User: Which surface of this alphaproteobacterial methyltransferase does the nanobody cover?

Target: MQGDCTALLRGVATASIDLVVTDPPYVCRYRDRSGRSVANDHQDDWIAPAFRELYRVLKPDTFCVSFYGWSHVEKFMRAWKEAGFTPVGHIVWPKNYASRRGYTAARHEQAFLLAKGRPPRPLVPFDDVQPWAYTGNMLHPTQKAVGVIRPLIEAFSAPGAVVLDPFLGSGTTGVAAIASGRRFVGMELDPEHFAVAERRITRAAEERKAA

Starting nanobody: QVQLVESGGGLVQAGGSLRLSCAVSGRTSSINTVGWFRQAPGKEREFVAGIIWRGNGTYVADSAKGRFTISRDNAKNSVYLQMDSLKPEDTALYYCAAVPAGIILVDFSEDFFAYWGQGTQVTVSS

The two are predicted to dock like this:
Amino acid sequence: MQGDCTALLRGVATASIDLVVTDPPYVCRYRDRSGRSVANDHQDDWIAPAFRELYRVLKPDTFCVSFYGWSHVEKFMRAWKEAGFTPVGHIVWPKNYASRRGYTAARHEQAFLLAKGRPPRPLVPFDDVQPWAYTGNMLHPTQKAVGVIRPLIEAFSAPGAVVLDPFLGSGTTGVAAIASGRRFVGMELDPEHFAVAERRITRAAEERKAA
Amino acid sequence: QVQLVESGGGLVQAGGSLRLSCAVSGRTSSINTVGWFRQAPGKEREFVAGIIWRGNGTYVADSAKGRFTISRDNAKNSVYLQMDSLKPEDTALYYCAAVPAGIILVDFSEDFFAYWGQGTQVTVSS
């Protein structure tokens, strides 16, 4: 499902986006039962094309903030650098709760701050260790909270900026963008996730107008 | 693959009403948002109203709020713009347009509408 976002991205004009904030899938398995003709199709075939398009649609001297799976960092880093991004920061969210099922008690999330060109540095640097905010939403336990995303949008874009998330999921980036006075474009191909995201973002837009 | 055909334009006196229709044909699963744009002579094209094809959301531009209502009839694959209390400044060529499935917009830039009708003229006389 996530592999088709590149087609939607092709419809976005070059240098039209002020900021990307996105949480792409970390592994995407594709299997076609009809012929075992998936010989060279591994879980990372989508990464390079997607980030190449994200680089294209971003304005010069802007940012892409991307979450990533640490166990596949080499695939993401290769795709980012090949697209033309420069990694300029790494942000960590320590959590009060740990998954205790692995070799380590997993107690954080992480993202890279990627630059297109040479964006101006903020007067107050963004702290690279940030507080984690829980959603409280039991229907979507893996979704990131608006409180995690909103500070990124506010730090790395101006009010009125166009924020893009091509892996929108349940819509958190869109809600955060609207709540912070930004414009938003999101892409989600799963119909159930799309319906959730659309309701949330529409509500956020209505609340902003009423304020 | 998707076709949009507008109808219902015409001449009307100020204070009158018109209902525009947009018939959507072809693969309707490939669209999400259907909207109305208008272009007055010498002006840029502007968003008027939009409706979510697979949901309940509607949006109306400030210039039309309280006067225009957008709706759909799923049995007829049609979207309607009911325009009441028309003013001479509502005179324009009105277009139906649709956004590809998978895209969510809040501020309805025409740049993300991939499918367009030919337009229908609305003229409001004083």

Model: It covers the target strand from Arg183 to Met187 and neighbouring helices and loops, mainly using CDR3. Numbering is sequential along each chain, with no antibody scheme. All structures and binding effects here are computed, not measured.

User: What happens with binder swaps tyrosine 59 to glycine and phenylalanine 112 to aspartate?

Model: The pair is predicted to be strongly damaging. Tyr59 originally hydrogen-bonds to target Thr202, while Phe112 rests against target Val12 and Val185. The variant cannot be placed reliably, perhaps partly because a charge suits those valines poorly.

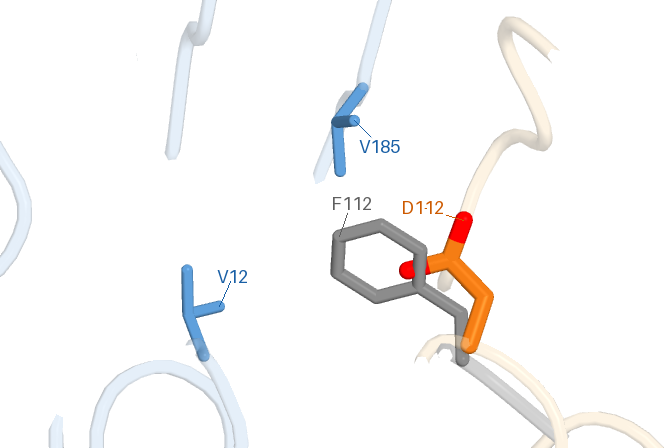
Phenylalanine 112 (gray) to aspartate (orange), overlaid on the earlier pose beside target Val12 and Val185 (blue). Each close-up shows one of several predicted models, with close polar atoms joined by dashes; the discussion ignores those that don't recur across predictions.

User: And arginine 54 to phenylalanine with isoleucine 103 to valine?

Model: This is predicted to be damaging. Neither residue at 54 holds a steady contact, and Val103 still meets target Leu8 and Met187, so the contacts leave the loss unexplained.

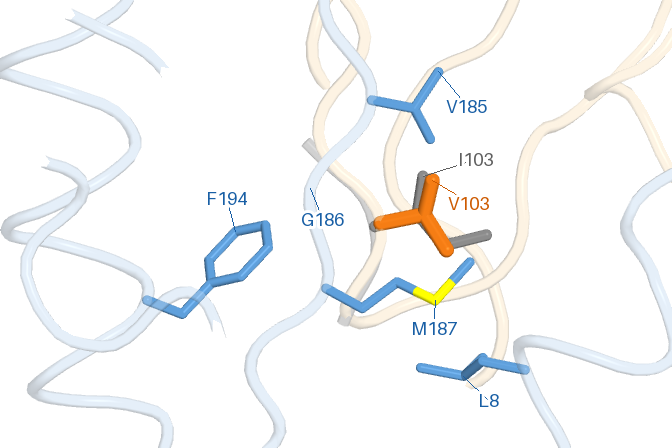
Isoleucine 103 to valine, with target Leu8 and Met187.

User: What about valine 106 to threonine and phenylalanine 112 to tyrosine?

Model: Together they are predicted to be advantageous, and become the baseline. Thr106 keeps valine's contact with target Ile178 and adds two hydrogen bonds to the backbone of target Phe184, through its own backbone and its hydroxyl. Tyr112 retains both target valines. The new bonds plausibly help, though neither swap is isolated.

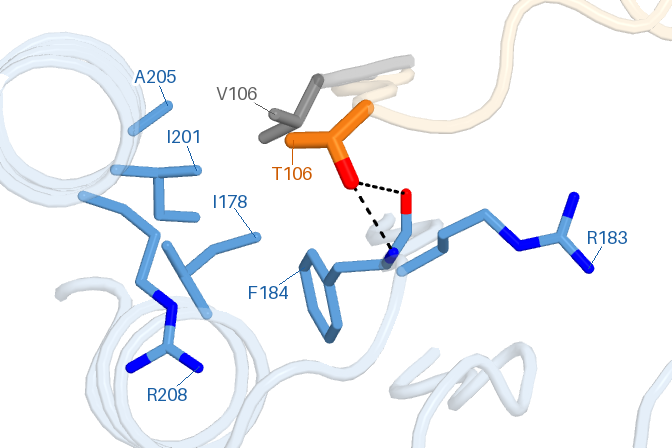
Valine 106 to threonine, with target Ile178 and Phe184.

User: Leucine 105 to isoleucine?

Model: The swap is predicted to be advantageous and is kept. Both residues touch target Val185; elsewhere, Asp107 gains target Val162 and Ile104 loses target Leu168. Isoleucine's beta-branching may favor an extended backbone alongside the target strand.

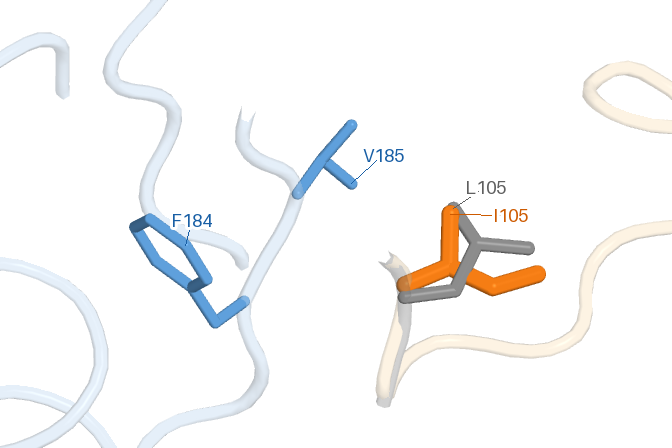
Leucine 105 to isoleucine, with target Phe184 and Val185.

User: How does isoleucine 103 to valine fare with aspartate 111 to asparagine?

Model: This combination is predicted to be advantageous and carries forward. Position 103 stays against target Leu8, while neutral Asn111 settles onto target Ala13, which aspartate only grazes. Since Val103 also appears in an earlier losing design, asparagine may be the useful part, although the backgrounds differ.

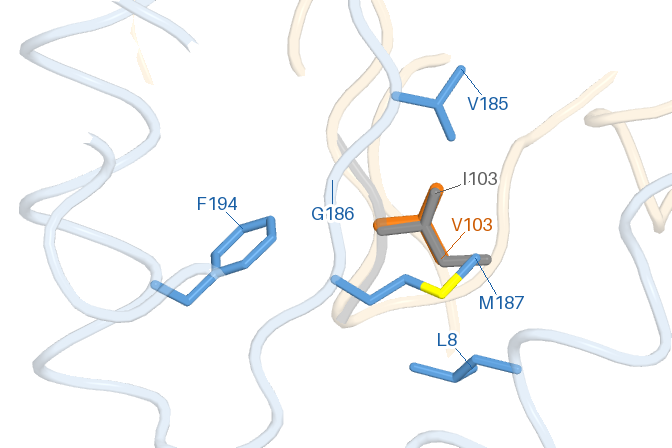
Isoleucine 103 to valine, with target Leu8 and Val185.

User: Alanine 101 to lysine plus isoleucine 104 to leucine?

Model: They are predicted to be damaging. Position 101 only brushes target Leu8 either way. Leu104 keeps the backbone bond to target Gly186 but loses target Ala197, possibly fitting less snugly against that helix.

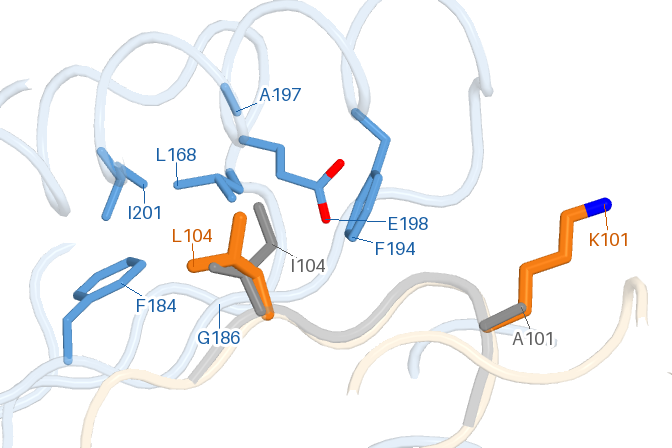
Isoleucine 104 to leucine and alanine 101 to lysine, with target Gly186 and Ala197.

User: What of tyrosine 59 to phenylalanine and tyrosine 112 to phenylalanine?

Model: Removing both hydroxyls is predicted to be damaging. Position 59 is marginal before and after, whereas 112 loses target Val12 and Asp107 loses target Val162. Looser packing on that patch may be responsible.

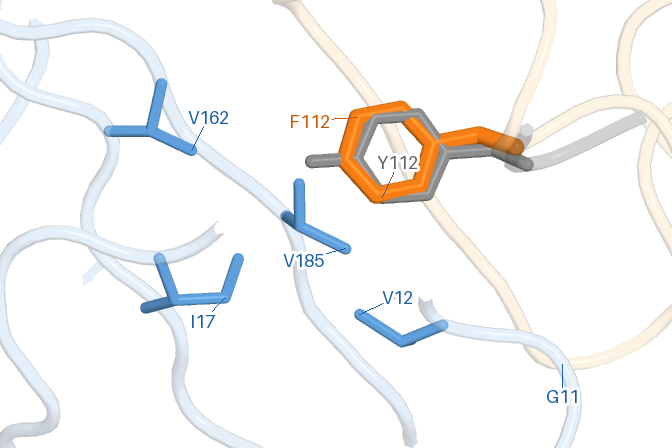
Tyrosine 112 to phenylalanine, with target Val12, Val162 and Val185.

User: Suppose tyrosine 59 to phenylalanine comes with aspartate 107 to lysine?

Model: That is predicted to be damaging. Asp107's salt bridge to target Arg183 disappears, as do its contact with target Val162 and Asn111's with target Ala13. Placing a positive lysine beside arginine is a likely cost.

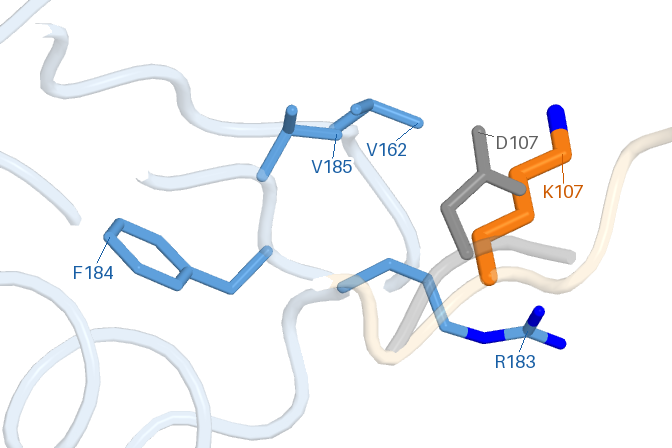
Aspartate 107 to lysine, with target Val162 and Arg183.

User: Glycine 57 to arginine, isoleucine 105 to leucine, asparagine 111 to aspartate and tyrosine 112 to phenylalanine?

Model: The set is predicted to be severely damaging. Arg57 reaches target Thr202 and Phe112 touches more hydrophobic residues, but 111 leaves target Ala13 and Ile52 leaves target Glu198. Three swaps reverse earlier retained changes, which may outweigh the added packing.

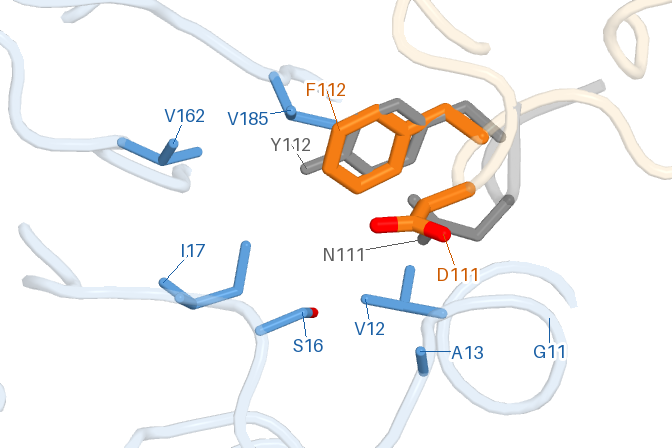
Tyrosine 112 to phenylalanine and asparagine 111 to aspartate, with target Val12 and Ala13.

User: And tyrosine 59 to histidine with tyrosine 112 to phenylalanine?

Model: These are predicted to be damaging. His59 loses tyrosine's faint contacts around target Thr202, while Phe112 keeps target Val12 and Val185 and adds target Ile17. The contacts offer no clear cause.

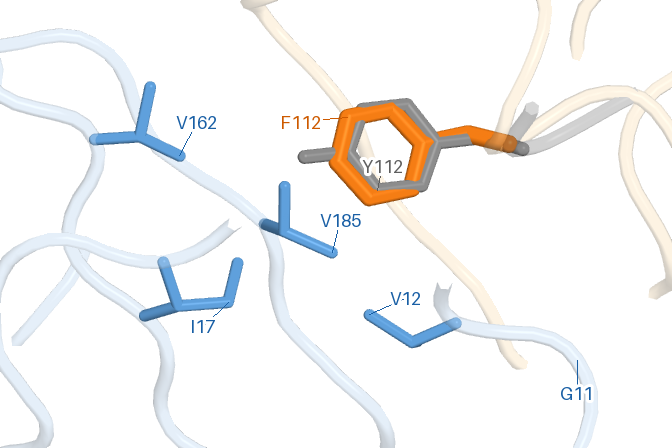
Tyrosine 112 to phenylalanine, with target Val12, Ile17 and Val185.

User: What does isoleucine 104 to leucine do alone?

Model: On this baseline it is predicted to be damaging. Leucine trades target Ala197 for target Phe184, and Asp107 loses target Val162. The side chains are equal in size, so branching presumably matters here.

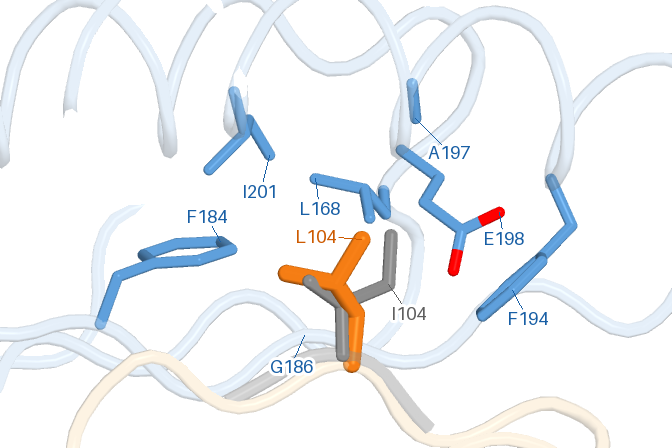
Isoleucine 104 to leucine, with target Phe184, Phe194 and Ala197.

User: How about asparagine 32 to histidine, proline 100 to leucine, alanine 101 to arginine and isoleucine 104 to leucine?

Model: The group is predicted to be advantageous, making this design the baseline. Leu104 now reaches target Leu168, Phe184 and Ala197 together. Leu100 lies against target Leu8, which proline only skims, as does Arg101. In CDR1, His32 keeps target Phe194 but gives up the hydrogen bond to target Glu198. Asn111 gains a backbone bond with target Ala13, while Ile105 loosens from target Val185. Leucine's fit at 104 seems to depend on its neighbours, and no single swap can take the credit.

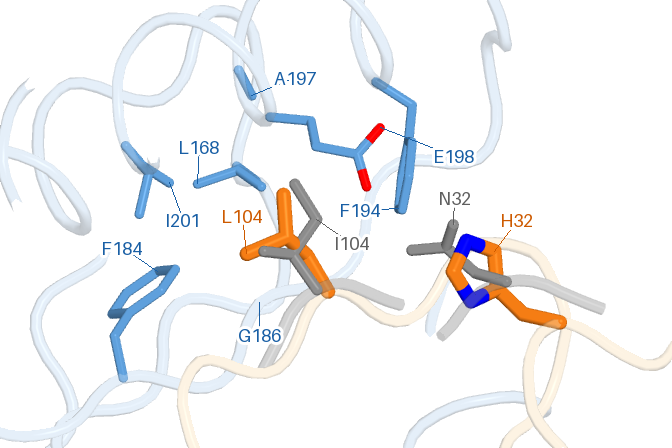
Isoleucine 104 to leucine and asparagine 32 to histidine, with target Leu168, Phe194 and Glu198.

User: Alanine 114 to asparagine?

Model: This one swap is predicted to be strongly damaging. Alanine sits against target Gly11, whereas asparagine hardly meets it, and Leu104 loses target Ala197. A larger polar group may not fit so close to the helix.

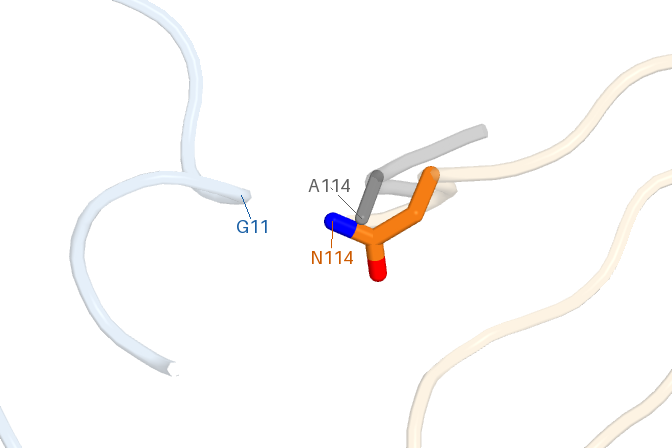
Alanine 114 to asparagine, with target Gly11.

User: What follows from histidine 32 to tyrosine, glycine 102 to phenylalanine, aspartate 107 to glutamate and tyrosine 112 to methionine?

Model: They are predicted to be heavily damaging. Tyr32 hydrogen-bonds to target Glu198, Phe102 adds packing around target Leu189, Glu107 preserves the salt bridge and Met112 keeps target Val185. However, Leu104 loses target Leu168 and Ala197, suggesting that the new contacts come at the expense of the central fit.

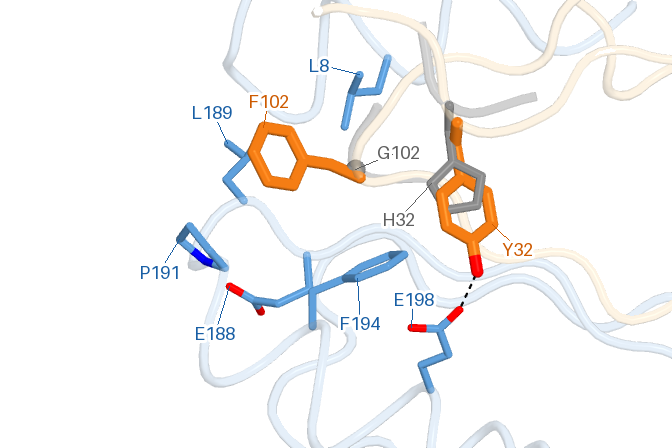
Glycine 102 to phenylalanine and histidine 32 to tyrosine, with target Leu189 and Glu198.

User: Threonine 106 to proline and aspartate 107 to proline?

Model: The prolines are predicted to be severely damaging. The hydrogen bonds to target Phe184 and the salt bridge to target Arg183 vanish. Proline has no backbone NH, hydroxyl or charge, which probably explains the loss.

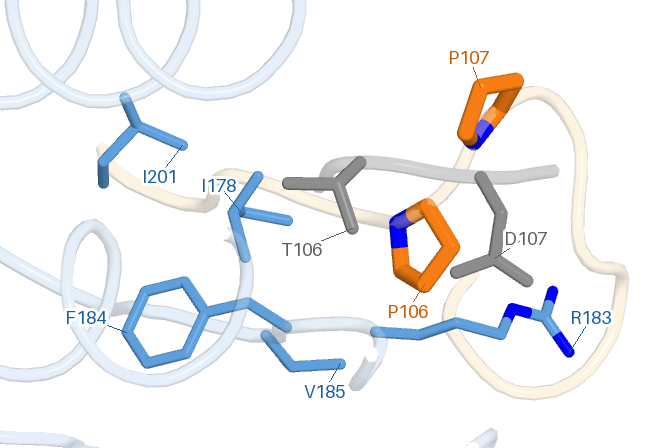
Threonine 106 and aspartate 107 to proline, with target Arg183 and Phe184.

User: And histidine 32 to aspartate, leucine 100 to phenylalanine, isoleucine 105 to leucine and phenylalanine 113 to threonine?

Model: Collectively they are predicted to be strongly damaging. In the baseline, His32 contacts target Phe194 and Leu100 target Leu8, while the other two positions touch only lightly. The variant has no dependable binding arrangement, so the cause stays uncertain.

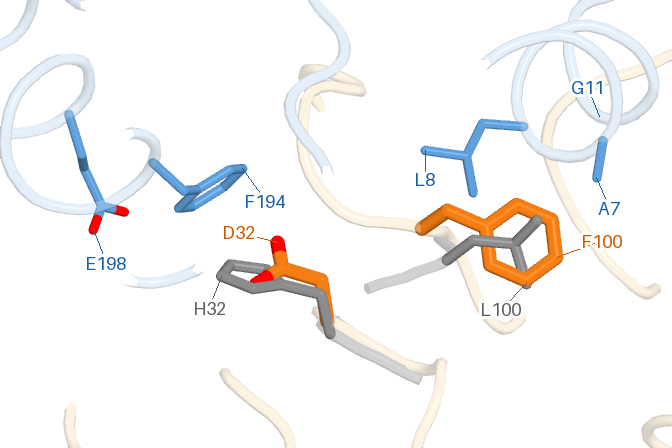
Leucine 100 to phenylalanine and histidine 32 to aspartate, overlaid on the earlier pose with target Leu8 and Phe194.

User: What about glycine 102 to proline?

Model: It is predicted to be highly damaging. The backbone bond to target Glu188 survives and proline touches target Leu8 and Leu189, but Leu100 and Val103 both lose that same Leu8. Glycine's smallness or flexibility may let its neighbours seat properly.

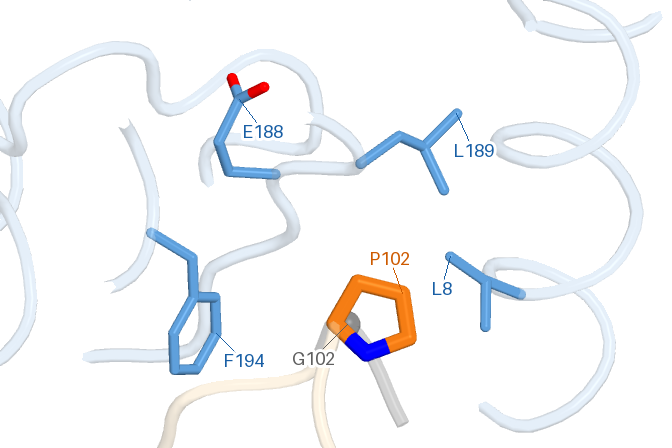
Glycine 102 to proline, with target Leu8, Glu188 and Leu189.

User: Which design is best overall, and what does this target want?

Model: The best is the baseline that introduces His32, Leu100, Arg101 and Leu104, retaining Val103, Ile105, Thr106, Asn111 and Tyr112. It is predicted to be far better than the start, with a confidently modelled interface.

Final nanobody: QVQLVESGGGLVQAGGSLRLSCAVSGRTSSIHTVGWFRQAPGKEREFVAGIIWRGNGTYVADSAKGRFTISRDNAKNSVYLQMDSLKPEDTALYYCAAVLRGVLITDFSENYFAYWGQGTQVTVSS

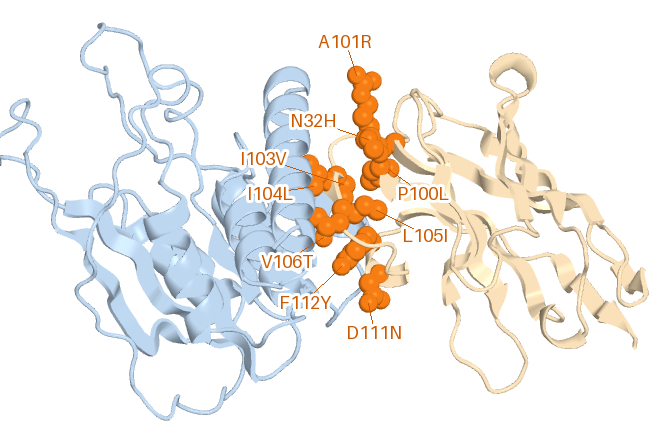
The final complex, with the target pale blue, the binder pale orange and changed side chains as orange spheres.

The predictions favor a CDR3 whose backbone at 102, 104 and 106 hydrogen-bonds to target Glu188, Gly186 and Phe184. Along it, they favor glycine at 102, isoleucine at 105, threonine at 106 and aspartate at 107 facing target Arg183. Position 104 suits an aliphatic side chain against target Phe194 and Ile201, with leucine preferred only alongside its accompanying swaps.

Around that core, the favored design places aliphatic residues at 100 and 103 on target Leu8, asparagine at 111 on target Ala13, tyrosine at 112 on target Val185 and a small alanine at 114 on target Gly11. Several of these preferences rest on combined swaps. The predictions argue against prolines in the strand-pairing stretch, bulk at 102 or 114, a positive charge at 107 and a negative one at 112.